# Editing a helical minibinder against ribosome-binding factor A

The target is bacterial ribosome-binding factor A: MSRRSNNGSARQYPRTARLNELLREIIAEEIDHLDDDRLQLLTVTSVVVDGDLRHAQVFYDSLQGEEGDAEILEALGEMRWKLQGAIARQARMKHTPGLSFAPDHGVRSGARIESLLAELPEPGPEPTES

The starting design is a 66-residue minibinder: SRKREKKKAWLEIVRSALRSLEKSYEKVKARVEATGNEELERALKILYRKLMFPRDMEERLIRAIN

In silico complex, binder last:
């Protein structure tokens, strides 16, 4: 766990967290530029680079949910080299990390959220002015 | 063109998802405010993150259509 400051509202990220976010941005933008029909409803939610910078795991979510995973993973695997090329050009890392892809299970809890919503009574309508 | 028409169709899908997620977000938010339930607070954070994703998709699709 990296050291973080809690002086008031200031936040500091570990050094790998900044690299993680940079890689996420590079990968997301390259996926958008590649314009693959299978990935139009996808979001790259986070990237986690290993401490030795040799490997990064790319997490995604999509509007298709689990039903889209096989097609999405196939498409991402097919373009993996292009994504690594974008990283090499823009991140200036000594070694371009290898990439793996997985759905973001933390964000993917949508099915459970729908169950929670189904069990909750509706809140009343918004108060009228009076 | 066909490619532009596909992007418009995807944009409509994204906008439909945004409307649905916004409704879900407001429902869970109201419950969190009423109860303080920790599981619902975690669910609200997940919904907020999910809401931001189709907003980003919408922006990208609009830019690509233009």
């Amino acid at each position: 766990m990296s050291r973080r400051s809690n002086n008031g509202s200031a936040r500091q990220y570990p050094r790998t967290a900044r690299l993680n976010e940079l890689l996420r941005e590079i990968i997301a933008e390259e996926i958008d530029h590649l314009d693959d029909d299978r990935l139009q409803l996808l979001t790259v939610t986070s990237v986690v680079v290993d401490g030795d910078l040799r490997h990064a795991q790319v997490f995604y979510d999509s509007l298709q949910g689990e039903e889209g995973d096989a097609e999405i993973l196939e498409a991402l695997g097919e373009m993996r080299w292009k994504l690594q090329g974008a990283i090499a050009r823009q991140a200036r890392m000594k070694h371009t990390p290898g990439l793996s892809f997985a759905p973001d299970h933390g964000v993917r809890s949508g099915a459970r959220i729908e169950s929670l919503l189904a069990e909750l009574p509706e809140p009343g309508p918004e108060p009228t002015e009076s | 063109s066909r490619k532009r028409e596909k992007k418009k169709a995807w944009l409509e899908i994204v906008r439909s998802a945004l409307r649905s997620l916004e409704k879900s977000y407001e429902k869970v938010k109201a419950r969190v405010e009423a109860t303080g339930n920790e599981e619902l607070e975690r669910a609200l954070k997940i919904l907020y993150r999910k809401l931001m994703f189709p907003r980003d998709m919408e922006e990208r699709l609009i830019r690509a259509i233009n």

## The site

The binder lays two helices across the target. At one end of the site, binder K3 and K7 form salt bridges with target D35, and binder K6 pairs with target D37. In the middle, binder W10, F53 and M57 cover the target's loop and strand from Q40 to T45, with target L63 alongside. At the other end, binder V28, A43 and I46 rest against a target helix bearing I113 and L117. Binder R49, K50 and R60 add salt bridges to target D104, D61 and D32, respectively.

Every structure here is a prediction, and every effect on binding is judged from those models rather than measured. Each step is compared with the reference, meaning the best design so far, which is initially the starting design.

## Step 1: L61Y

Binder L61, in helix 2, only grazes target Q40. With tyrosine in its place, predicted affinity falls. The variant has no reliable docked position, so its contacts cannot explain why. A larger, more polar side chain may fit this edge less well.

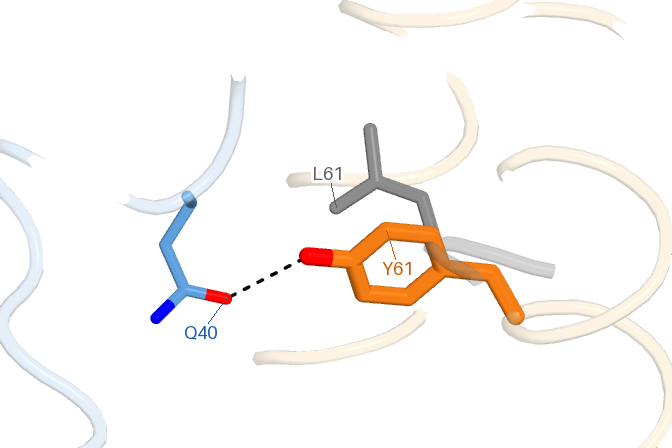
Binder edit L61Y near target Q40, with the old side chain in gray, the new one in orange and target residues in blue. Throughout, dashed lines are the polar contacts of just the one model drawn; the description keeps to bonds found in a majority of the models.

## Step 2: D56E+L61Y

The same tyrosine comes with an edit to binder D56, which has no lasting contact with the target. Predicted affinity again falls below the reference.

Binder E56 forms a salt bridge with target R24, and binder Y61 hydrogen-bonds to Q40 of the target, including its backbone. However, binder F53 leaves target V107, binder M57 leaves target L63, and binder R60 loses its hydrogen bond to the target's L42 backbone. New polar contacts at the rim apparently fail to repay the losses nearer the center.

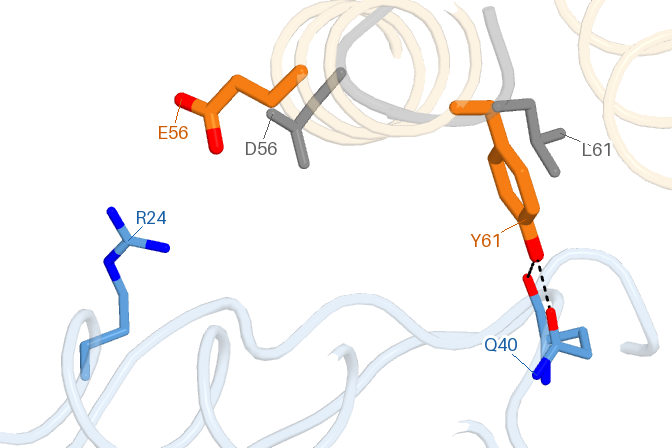
Binder edits D56E+L61Y with target R24 and Q40.

## Step 3: I46M+L61F

Binder I46 lies against target I113, while binder L61 skims target Q40. Predicted affinity holds about level, and the reference stays.

Binder M46 only brushes target G106 and S109. Binder F61 settles against target Q40, and binder L40 reaches target L120, but binder K50 leaves target V107 and binder R60 loses its backbone hydrogen bond. Gains and losses may simply cancel.

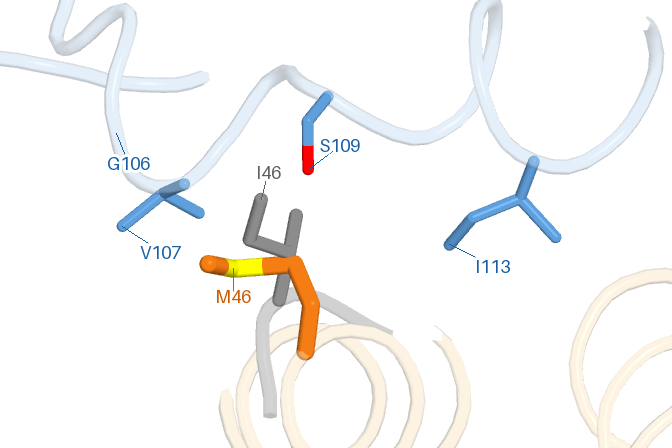
Binder edit I46M with target G106, V107, S109 and I113.

## Step 4: E39Q+K50P

Binder E39 has no consistent partner, whereas binder K50 both pairs with target D61 and leans on target V107. The result is a large fall in predicted affinity, with no dependable model of the complex.

Proline is the likelier culprit, although it is not tested alone. It removes the charge and, lacking a backbone amide hydrogen, tends to disrupt a helix.

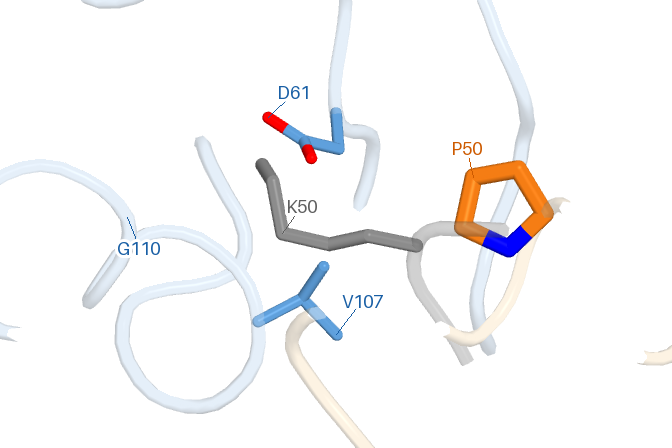
Binder edit K50P, laid onto the earlier design's pose, with target D61, V107 and G110.

## Step 5: F53Y+L61D

Binder F53 covers target T43, T45 and V107, and binder L61 is marginal beside target Q40. Predicted affinity falls steeply.

No convincing pose emerges. A hydroxyl at binder position 53 could be costly to bury, and aspartate is a poor helix former that adds negative charge near an acidic site. Either edit could be responsible.

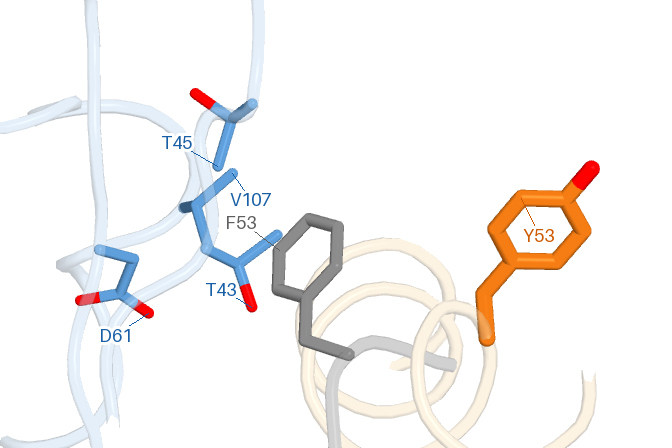
Binder edit F53Y, laid onto the earlier design's pose, with target T43, T45, D61 and V107.

## Step 6: V28E+E39D

Binder V28, in helix 1, touches target L117, and binder E39 has no steady partner. This pair leaves predicted affinity essentially unchanged and is not kept.

The binder shifts its pose and loses the salt bridge from its K50 to target D61. Binder D39 still has no partner, while binder E28 stays against target L117. Glutamate's methylene groups can probably supply that contact while its charge faces water.

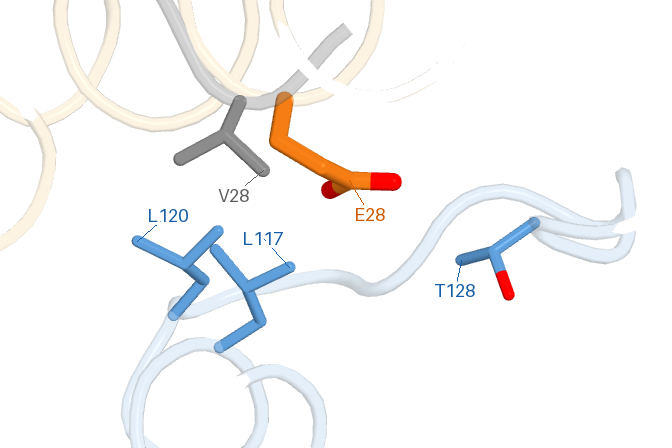
Binder edit V28E, with the old binder laid onto the new pose, beside target L117, L120 and T128.

## Step 7: A43I+R49F

Binder A43 sits against target I113, and binder R49 forms a salt bridge with target D104. Together the edits lower predicted affinity.

The modelled pose is uncertain. Isoleucine may crowd a space suited to alanine, and phenylalanine cannot pair with an aspartate, but their effects are not separated.

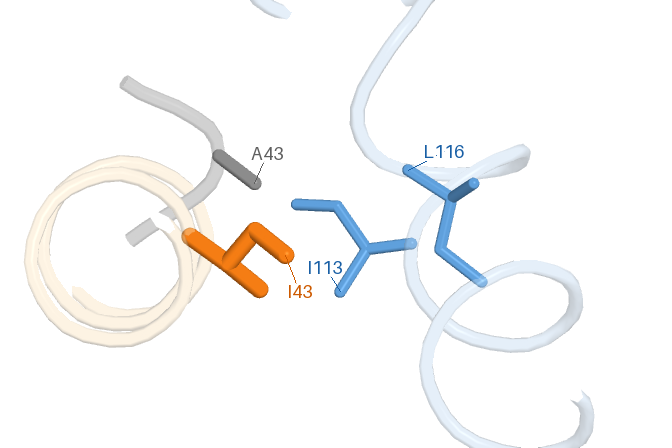
Binder edit A43I with target I113 and L116.

## Step 8: K3I+R31F

Binder K3 pairs with target D35. Binder R31 hydrogen-bonds to the backbone of target P121 and lies along target E122. With both made hydrophobic, predicted affinity falls.

Binder I3 hardly reaches target D35, while binder F31 rests on target L120 and P121. Binder K27 and E39 gain contact with target L120 and L116, respectively, and binder K50 leaves target V107. The added packing seems a poor trade for polar bonds at these ends of the site.

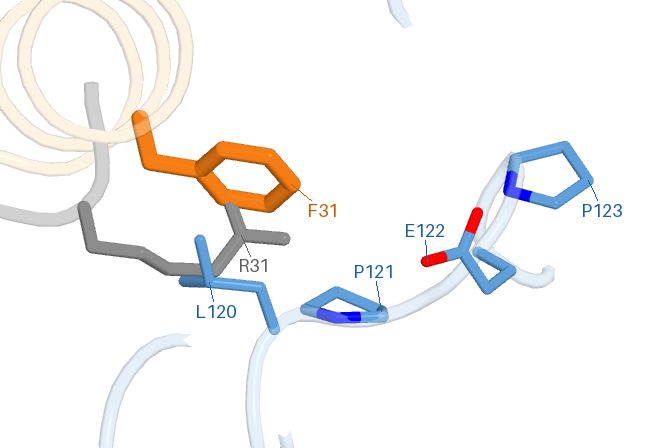
Binder edit R31F with target L120, P121, E122 and P123.

## Step 9: W10Y+P54Y

Binder W10 lies over target D37, Q40 and L41, while binder P54, in helix 2, makes no regular contact. Predicted affinity rises, and this variant becomes the reference.

Binder Y10 keeps the packing on target Q40 and L41 and adds a hydrogen bond to the backbone of target D37. Binder Y54 takes over target L63 from binder M57. Farther away, binder E39 meets target L116 and binder L40 meets target L120. Replacing proline may both steady the helix and fill unused space, though the credit belongs to the pair.

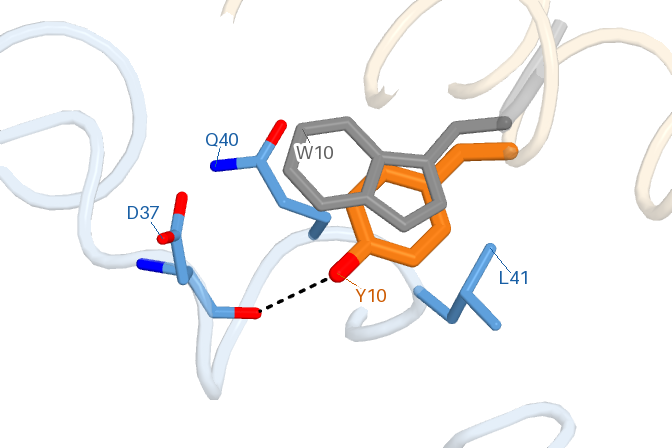
Binder edit W10Y with target D37, Q40 and L41.

## Step 10: M57I

In the new reference, binder M57 nestles against target L41 and L42. Isoleucine here brings a fall in predicted affinity.

Binder I57 keeps both partners and adds target T43, while distant binder R31 loses touch with target P123. These contacts do not readily explain the fall. Perhaps flexible methionine follows the strand's surface better than a stiff, β-branched side chain.

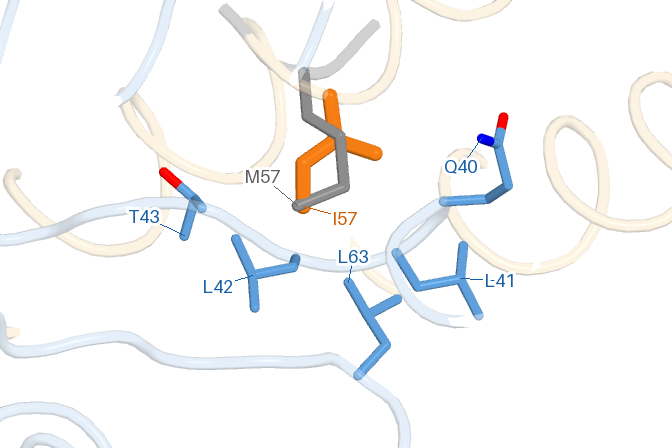
Binder edit M57I with target Q40, L41, L42, T43 and L63.

## Step 11: I46E

This edit puts a charge on binder position 46, where isoleucine contacts target I113. Predicted affinity scarcely moves, so the reference stands.

Binder E46 only skirts target G106 and V107, and binder Y54 gains packing and a backbone hydrogen bond with target S62. Since methionine is also tolerated in step 3, this position probably contributes little.

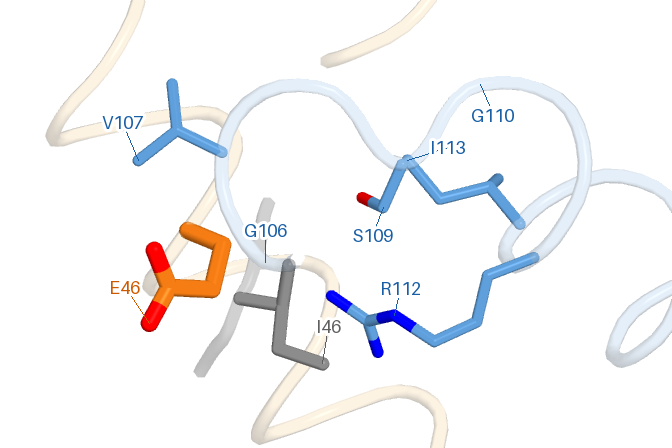
Binder edit I46E with target G106, V107, S109, G110, R112 and I113.

## Step 12: Y54N

Binder Y54 rests its ring on target L63. Changing it to asparagine makes predicted affinity fall sharply, and the binder no longer docks reliably.

This single edit shows how much the reference depends on that tyrosine. Asparagine, like tyrosine, has the backbone amide hydrogen that proline lacks, so merely being free of proline seems insufficient. The ring's bulk probably matters.

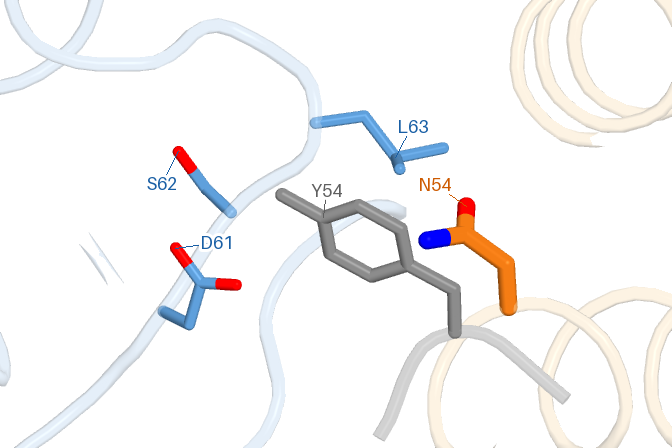
Binder edit Y54N with target D61, S62 and L63.

## Step 13: A34E

Binder A34, late in helix 1, has no stable contact with the target. With glutamate there, predicted affinity rises, giving a new reference that also retains W10Y+P54Y.

The contacts do not account for this. Binder E34 lies near the like charge of target E126, and binder K50 loses a hydrogen bond to the backbone of target V107. Glutamate might stabilize the binder's own helix by pairing with its R31, but that is conjecture.

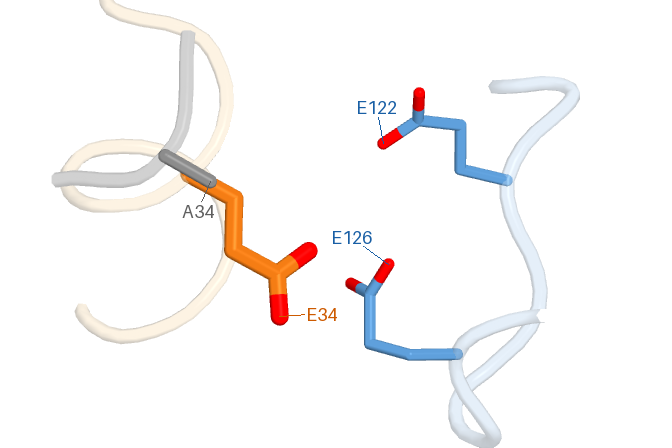
Binder edit A34E with target E122 and E126.

## Step 14: L40A

Binder L40, early in helix 2, meets target L120. Trimming it to alanine lowers predicted affinity.

Binder A40 just brushes target L116, and contact with target I113 passes from binder A43 to binder I46. Alanine is probably too short to cover this leucine-rich face of the target helix.

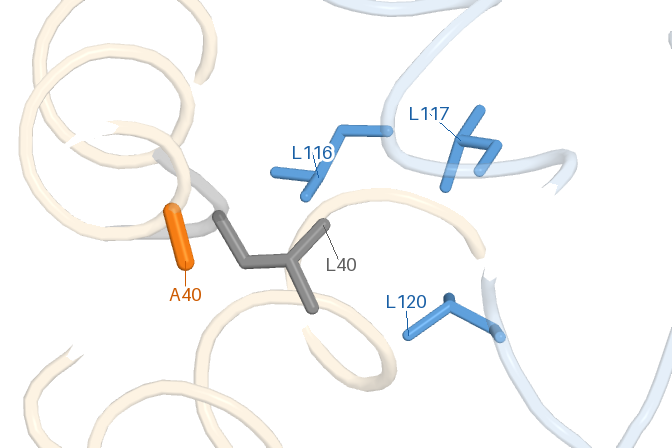
Binder edit L40A with target L116, L117 and L120.

## Step 15: F53H+Y54N

Binder F53 lies on target T43 and T45. In the current reference, binder Y54 contacts target T43 and L63 and hydrogen-bonds to target D61 and the S62 backbone. Editing both gives a large fall in predicted affinity.

Binder H53 keeps both threonine contacts, but binder N54 retains only a faint touch on target L63, and binder M57 leaves target T43. Contacts also rearrange around target I113, L120 and P121. Y54N alone is very costly in step 12, so histidine need not be to blame.

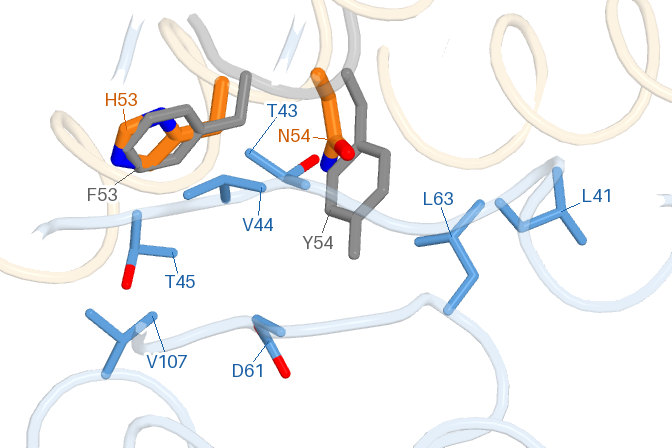
Binder edits F53H+Y54N with target L41, T43, V44, T45, D61, L63 and V107.

## Step 16: K7F+R49Y

Binder K7 pairs with target D35 and hydrogen-bonds to target Q40, while binder R49 pairs with target D104. Predicted affinity falls far below the reference.

There is no trustworthy pose to inspect. Both edits remove a positive charge facing an aspartate, a plausible cause that also fits the loss of binder R49 in step 7.

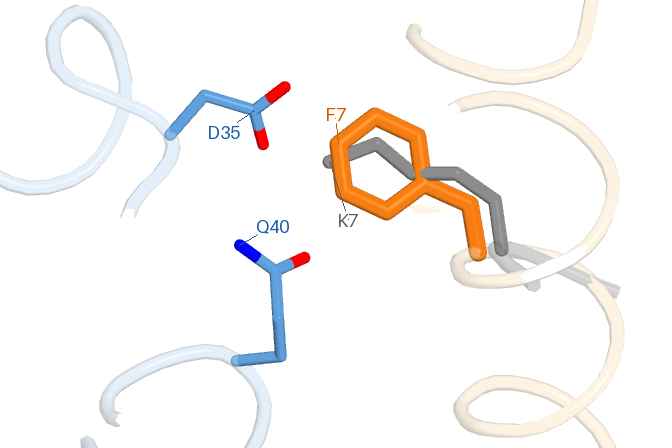
Binder edit K7F, laid onto the earlier design's pose, with target D35 and Q40.

## The resulting design

The best design comes from step 13 and carries W10Y+A34E+P54Y: SRKREKKKAYLEIVRSALRSLEKSYEKVKARVEETGNEELERALKILYRKLMFYRDMEERLIRAIN

Its predicted affinity is far above that of the starting design, and its interface is modelled with confidence.

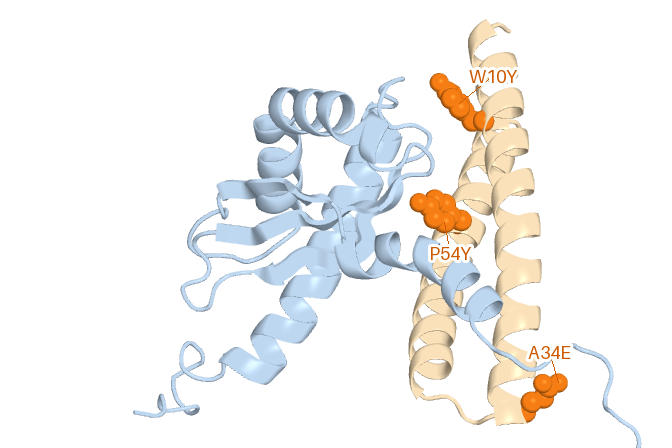
The whole final complex, with the target pale blue, the binder pale orange and the side chains that differ from the start as orange spheres.

## What this target wants from a binder

The predictions favor a well-packed center over target L41, L42, T43, T45 and L63. Tyrosine at binder position 54 has the clearest support, offering both a ring and hydrogen bonding. Around it, the best design has Y10 and F53, neither tested alone, and M57, which is preferred to isoleucine.

Against the target helix, the models favor leucine over alanine at binder position 40, while positions 28 and 46 appear tolerant. Glutamate is favored at binder position 34 for reasons that remain unclear.

Around the rim, the predictions favor keeping binder K3, K7 and R49 opposite the target's aspartates, though each was replaced only alongside another edit. They argue against swapping these charges for hydrophobic or aromatic groups, shrinking binder Y54 to asparagine, placing tyrosine at binder position 61 and, more tentatively, putting proline at binder position 50.